Interviewer: What surface does this antibody Fv cover on its target, a type II toxin-antitoxin RelE/ParE family toxin from Devosia?

Designer: A mostly helical face where aromatic and aliphatic side chains lie among many charged ones. Every structure and binding outcome here is computed, and none is measured.

Interviewer: The target sequence is: MPLEINRSPKAERDAFSIWDYIAPHNPTAAEKMLRRIDKAIQMLAERPGNGRSYEEFGTGVRIFPVDNYMVFYRHSDTILTVIRILHAARDMTPDLFTD

The starting Fv, numbered sequentially along each chain, is: VH: DVQLQESGPSLVKPSQTLSLTCSVTGDSVTDRRLSWIRKFPGNRLEYMGYVNKDGATYYNPSLKSRISITRDTSKNQYYLDLNSVTTEDTATYYCANGSVYYWGQGTLVTVSA VL: DIVLTQSPATLSVTPGNSVSLSCRASQSVDSIVHWYQQKSHESPRLLIKFLDIRISGIPSRFSGSGSGTDFTLSINSVETEDFGMYFCQQRDGNLVTFGGGTKLEIK

Predicted structure:
Amino acid sequence: MPLEINRSPKAERDAFSIWDYIAPHNPTAAEKMLRRIDKAIQMLAERPGNGRSYEEFGTGVRIFPVDNYMVFYRHSDTILTVIRILHAARDMTPDLFTD
Amino acid sequence: DVQLQESGPSLVKPSQTLSLTCSVTGDSVTDRRLSWIRKFPGNRLEYMGYVNKDGATYYNPSLKSRISITRDTSKNQYYLDLNSVTTEDTATYYCANGSVYYWGQGTLVTVSA
Amino acid sequence: DIVLTQSPATLSVTPGNSVSLSCRASQSVDSIVHWYQQKSHESPRLLIKFLDIRISGIPSRFSGSGSGTDFTLSINSVETEDFGMYFCQQRDGNLVTFGGGTKLEIK
Repeated sequence: MPLEINRSPKAERDAFSIWDYIAPHNPTAAEKMLRRIDKAIQMLAERPGNGRSYEEFGTGVRIFPVDNYMVFYRHSDTILTVIRILHAARDMTPDLFTD
Repeated sequence: DVQLQESGPSLVKPSQTLSLTCSVTGDSVTDRRLSWIRKFPGNRLEYMGYVNKDGATYYNPSLKSRISITRDTSKNQYYLDLNSVTTEDTATYYCANGSVYYWGQGTLVTVSA
Repeated sequence: DIVLTQSPATLSVTPGNSVSLSCRASQSVDSIVHWYQQKSHESPRLLIKFLDIRISGIPSRFSGSGSGTDFTLSINSVETEDFGMYFCQQRDGNLVTFGGGTKLEIK
């Protein structure tokens, strides 16, 4: 059974920023990128173990790459929580994953 | 928790300029595309246009030179001006984010003598 | 320009029955079609994005399908809170276009 998907406020803002970054150049590409990310999130709700463990950034944090972006998430027995969606070239520090 | 809220007059006379404000609240997001959409009586939706974070705009050709969408980033506010209105501009006006996935509450504007 | 034609314009249904709402595009689109619900005195609410991805909190009785020019919103076992307007939407470059809407009402 797929986990229920929750998206943190920061993850929601990340999705807005991704769209806003791509769309001035190509609005269709922006929608396609968000679609790929959301399809990956749906897959992770079915198979939450598919992402790599990344404990350095918090207990239970996992990552899954989608093109040039990384989906950061945790999961319980019932819920998949999307923490952040960040460009893979961004400098990663633990403060990006705090509330 | 980004929130969008439209404000402005509910009644505008023909030939005047309709001016509305969209206020963005709920976090510190300051640089994004914002869209305006209107819903006519009879439930038809019309995309009006957008302003980007860099100030560049797109306007629906159906509105031609009557429309202006601007912003004040220091206030997290966006503005719609529609010139030379007629009764056919009576509609509920919404602001929405750049992808159009999230909409404000809407404000009804009636154009009447 | 891409025109989205929704049919029927009005759909009367007894609660508990299932319905399908049609959205036809005048040209093939990349299956990037979104569905919105608007109840009386409310703003439009996104139900389904990217053809078939249900928004969090939307009941599983809502589903989307289709390809090319033909897209469908299905509502299994309609409930009284489902009555209202339904719009499909797509993007053609900078221009966002909406269907004319289907009003779902009690029979």

Each variant is compared with the template, the best design so far. What does light-chain D52I do?

Designer: It is predicted to impair binding greatly. In CDR-L2, D52 forms a salt bridge with the target's K39, which isoleucine cannot do. The variant has no reliable pose, so blaming the lost charge pair is an inference.

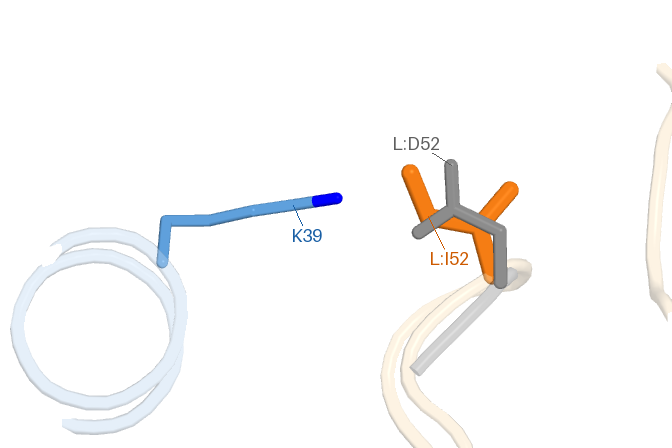
Light-chain D52I, overlaid on the template's pose near target K39, with the old side chain gray, the new one orange and target residues blue. The close-ups each come from a single predicted structure, whose polar contacts are dashed; the description keeps to bonds found in a majority of the models.

Interviewer: And heavy-chain K53Q?

Designer: That variant scores above the template and replaces it. In CDR-H2, lysine has no steady target contact, while glutamine hydrogen-bonds to the backbone of the target's D20. That bond plausibly explains the gain, although light-chain R91 stops packing against the target's E31.

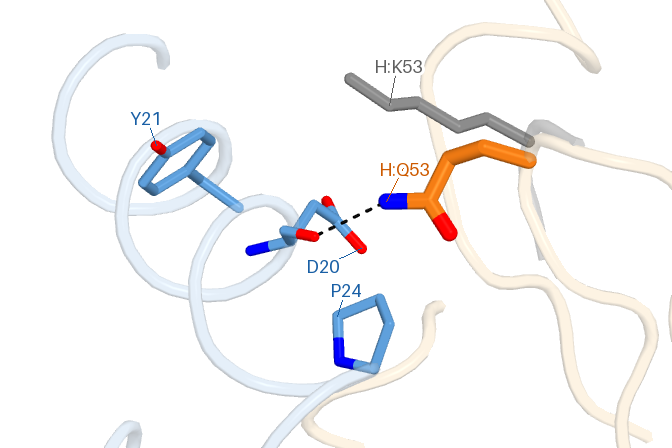
Heavy-chain K53Q with target D20, Y21 and P24.

Interviewer: What about heavy-chain D31E?

Designer: Predicted binding is essentially unchanged, so the template stays. Either acid at this CDR-H1 position only grazes the target's D20, and the extra length finds no partner.

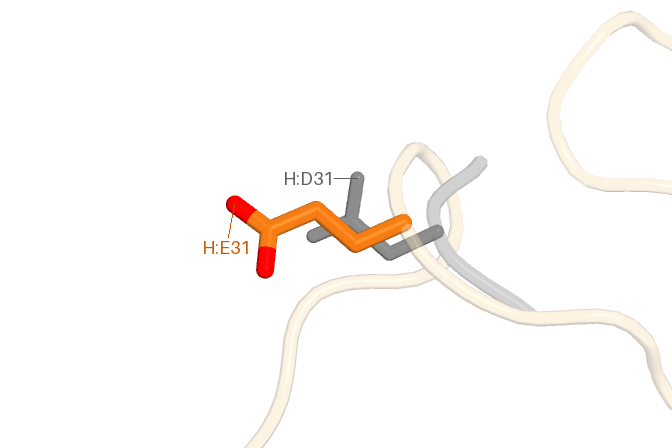
Heavy-chain D31E, with no target residue near enough to draw.

Interviewer: How does light-chain F50I fare?

Designer: It is less likely to bind, by the model. The CDR-L2 phenylalanine lies against the target's E31, L34 and R35. Isoleucine keeps only R35, adding a backbone hydrogen bond there. Light-chain H34 also loses its hydrogen bond to E31, and light-chain I53 its packing on Q42. A branched side chain apparently cannot cover what the ring does.

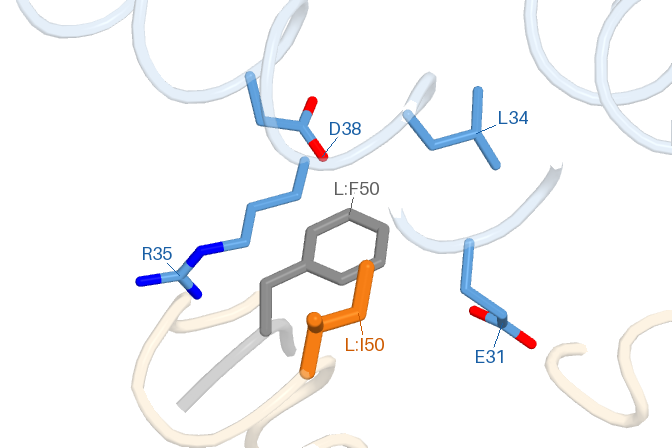
Light-chain F50I with target E31, L34, R35 and D38.

Interviewer: What happens with light-chain S31D?

Designer: It is predicted to improve binding and is carried forward. Both residues, in CDR-L1, only brush the target's R35, though a negative charge near that arginine may help. Elsewhere, heavy-chain V2 gains packing on the target's R13 and F16, while heavy-chain R32 loses a salt bridge to D20, so the cause is uncertain.

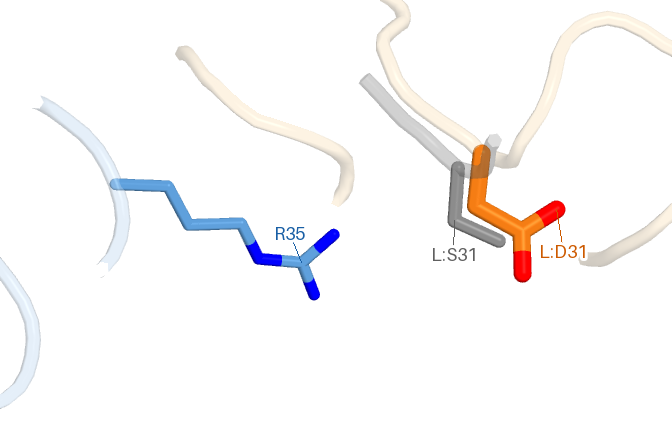
Light-chain S31D with target R35.

Interviewer: And heavy-chain S99R?

Designer: It scores below the template. The CDR-H3 serine rests on the target's W19, and arginine reaches F16 and L34 as well. Heavy-chain R32 regains its bridge to D20 and heavy-chain Y101 meets F16, but heavy-chain V2 and R32 both leave F16. A large charged group may fit poorly in this hydrophobic patch.

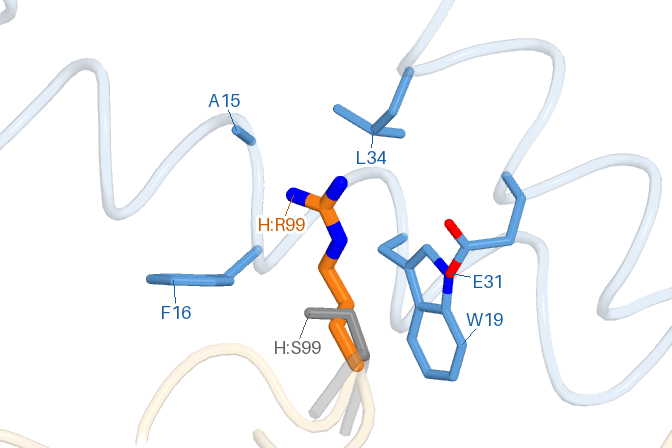
Heavy-chain S99R with target A15, F16, W19, E31 and L34.

Interviewer: What does light-chain N94T do?

Designer: By the model, it is far less likely to bind. The CDR-L3 asparagine scarcely meets the target's P27, yet with threonine no dependable pose emerges. The contacts don't explain this, though asparagine might support the loop's shape.

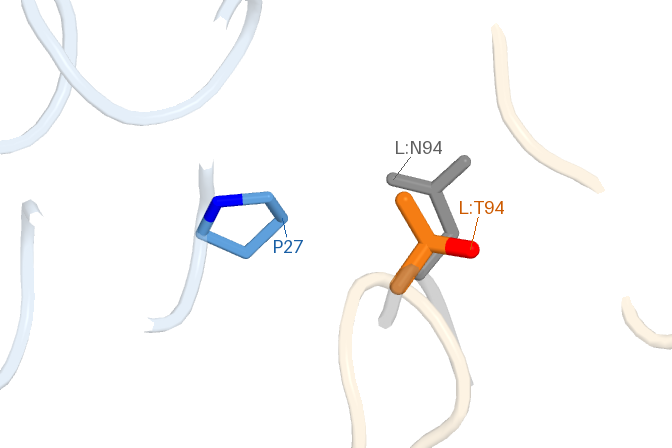
Light-chain N94T, overlaid on the template's pose near target P27.

Interviewer: What about light-chain L51A?

Designer: This edit is predicted to improve binding and joins the template. The CDR-L2 leucine only skims the target's R35, and alanine has no steady contact. However, light-chain D31 now packs against R35, so removing bulk may let the neighbors settle. In the heavy chain, R32 bridges to the target's D20 and Y101 packs on F16, while Y101 loses a hydrogen bond to E31 and V2 leaves R13 and F16.

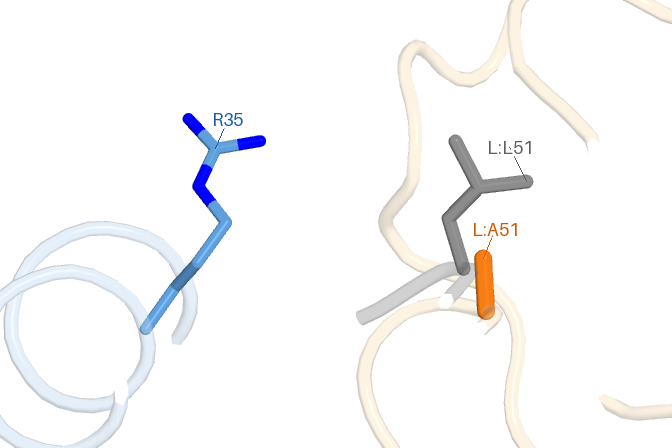
Light-chain L51A with target R35.

Interviewer: How does heavy-chain S99R fare on this template?

Designer: It scores far below it. Arginine again extends from the target's W19 to F16 and L34. Heavy-chain N52 gains packing on P24, but heavy-chain R33 loses its backbone hydrogen bond to D20. On both templates, the added reach seems to come at the neighbors' expense.

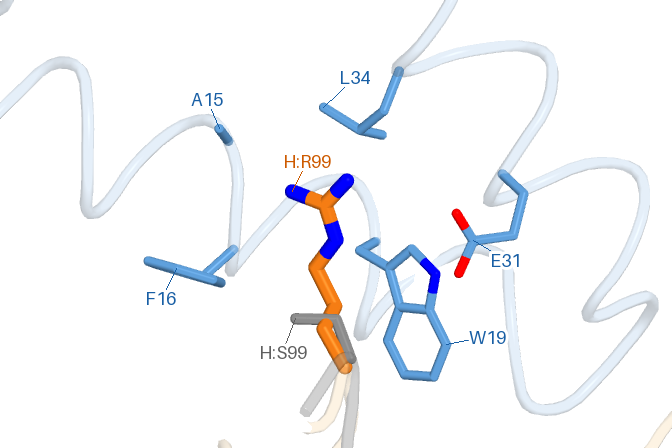
Heavy-chain S99R with target A15, F16, W19, E31 and L34.

Interviewer: And light-chain R91K?

Designer: It is predicted to impair binding. Like the CDR-L3 arginine, lysine packs on the target's W19 and forms a salt bridge with E31. It even adds packing on E31, and heavy-chain N52 meets P24. The contacts leave the drop unexplained, although arginine's flat guanidinium group may suit this spot better.

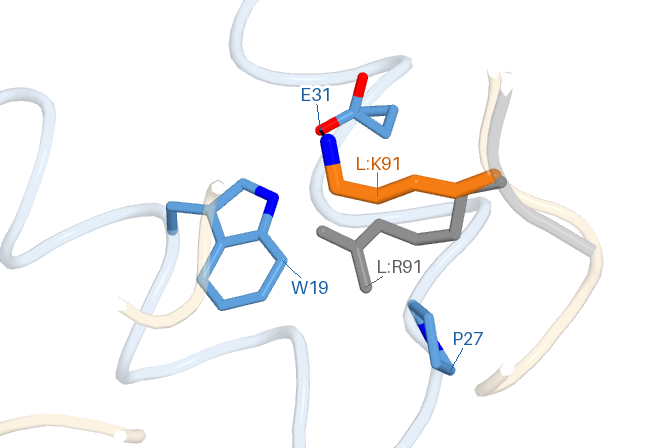
Light-chain R91K with target W19, P27 and E31.

Interviewer: What about light-chain R91G?

Designer: The variant is much less likely to bind, by the model. Glycine gives up both the target's W19 and E31, the pose shifts, and light-chain D52 loses its bridge to K39. Taken with lysine, this suggests that a long, positive side chain helps anchor the pose, with arginine preferred.

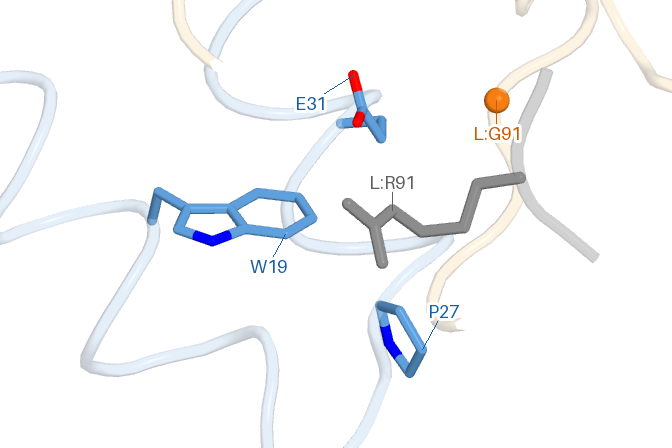
Light-chain R91G with target W19, P27 and E31.

Interviewer: What does heavy-chain Y102H do?

Designer: It scores well below the template. Histidine still packs on the target's F16, as the CDR-H3 tyrosine does, but heavy-chain Y101 loses its contact there. The larger ring may help hold its neighbor in place.

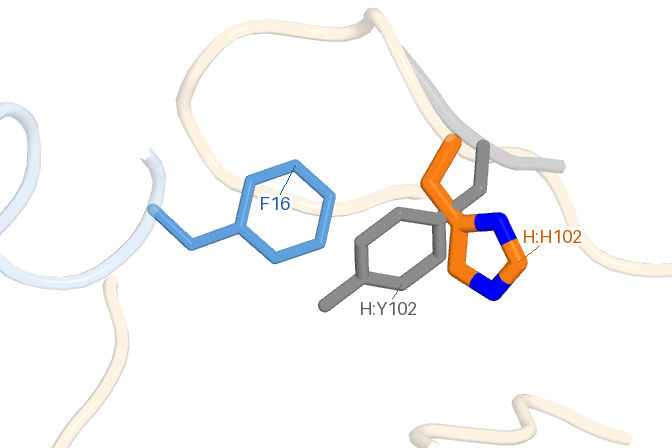
Heavy-chain Y102H with target F16.

Interviewer: And light-chain I53V?

Designer: The model makes it less likely to bind. The CDR-L2 isoleucine packs against the target's D38, K39 and Q42, whereas valine only grazes K39 and Q42. Even polar residues offer carbon stems to pack against, and valine seems too short to reach them well.

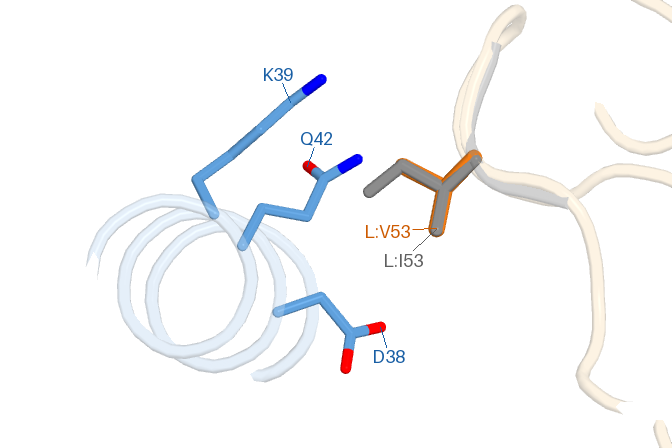
Light-chain I53V with target D38, K39 and Q42.

Interviewer: How does light-chain S56L fare?

Designer: It scores below the template. This CDR-L2 serine brushes the target's I5, and leucine brushes N6 and R7 too, without firm packing. The contacts give no clear reason, but the hydrophobic side chain may remain exposed.

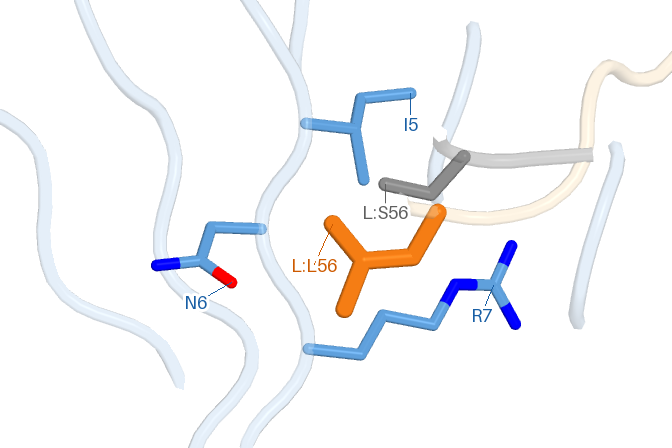
Light-chain S56L with target I5, N6 and R7.

Interviewer: What happens with light-chain F50M?

Designer: It is predicted to impair binding sharply. Methionine keeps the packing on the target's E31 and R35 and adds a backbone hydrogen bond to R35, but loses L34. Isoleucine misses L34 too, which suggests that the ring's broad coverage matters more than that bond.

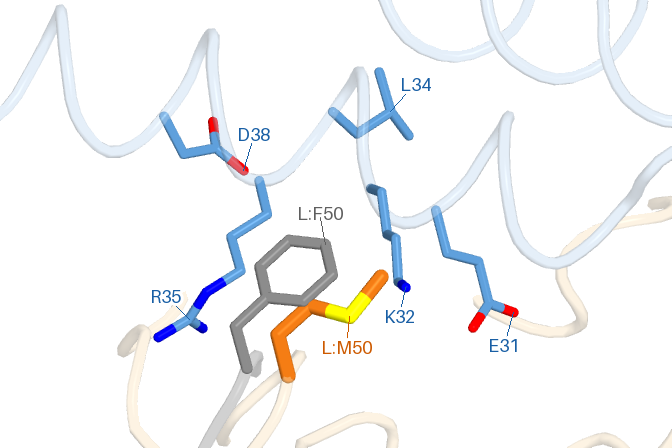
Light-chain F50M with target E31, K32, L34, R35 and D38.

Interviewer: And heavy-chain R32Q?

Designer: It scores far below the template. The CDR-H1 arginine packs on the target's F16 and D20, hydrogen-bonds to S17 and forms a salt bridge with D20. Glutamine, shorter and neutral, merely grazes D20, and heavy-chain R33 loses its backbone hydrogen bond there. Both reach and charge probably matter.

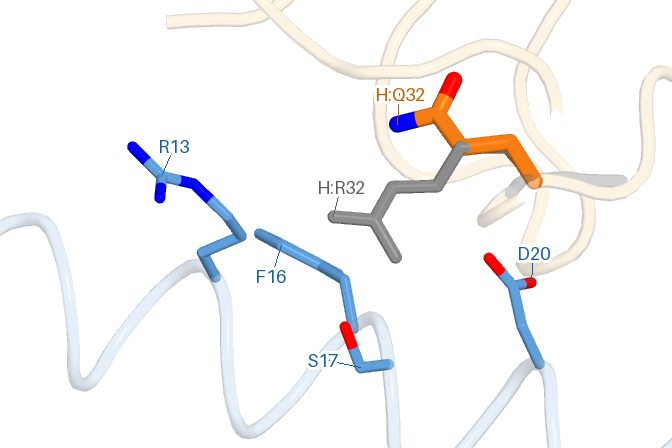
Heavy-chain R32Q with target R13, F16, S17 and D20.

Interviewer: Which design comes out best overall?

Designer: The one carrying heavy-chain K53Q with light-chain S31D and L51A. It scores far above the start, with a confidently predicted interface in which light-chain D31 forms a salt bridge with the target's R35.

Its sequence is: VH: DVQLQESGPSLVKPSQTLSLTCSVTGDSVTDRRLSWIRKFPGNRLEYMGYVNQDGATYYNPSLKSRISITRDTSKNQYYLDLNSVTTEDTATYYCANGSVYYWGQGTLVTVSA VL: DIVLTQSPATLSVTPGNSVSLSCRASQSVDDIVHWYQQKSHESPRLLIKFADIRISGIPSRFSGSGSGTDFTLSINSVETEDFGMYFCQQRDGNLVTFGGGTKLEIK

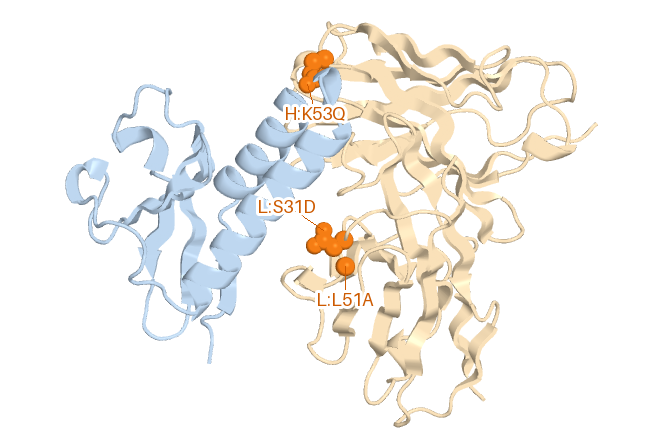
The whole final complex, with the target pale blue, the binder pale orange and side chains that differ from the start as orange spheres.

Interviewer: So what does this target want from a binder?

Designer: The predictions favor matched charges: arginine at heavy-chain 32 for the target's D20, arginine at light-chain 91 for E31 and W19, and aspartates at light-chain 31 and 52 for R35 and K39. They favor heavy-chain Y102 alongside Y101 against F16, light-chain F50 across E31, L34 and R35, and light-chain I53 against D38, K39 and Q42. Glutamine suits heavy-chain 53, where it reaches the backbone of D20.

They also favor small side chains at heavy-chain 99 and light-chain 51 and 56, and keeping light-chain N94. Avoid removing the paired charges, replacing the rings with smaller or flexible groups, or adding bulk merely to touch more of the target.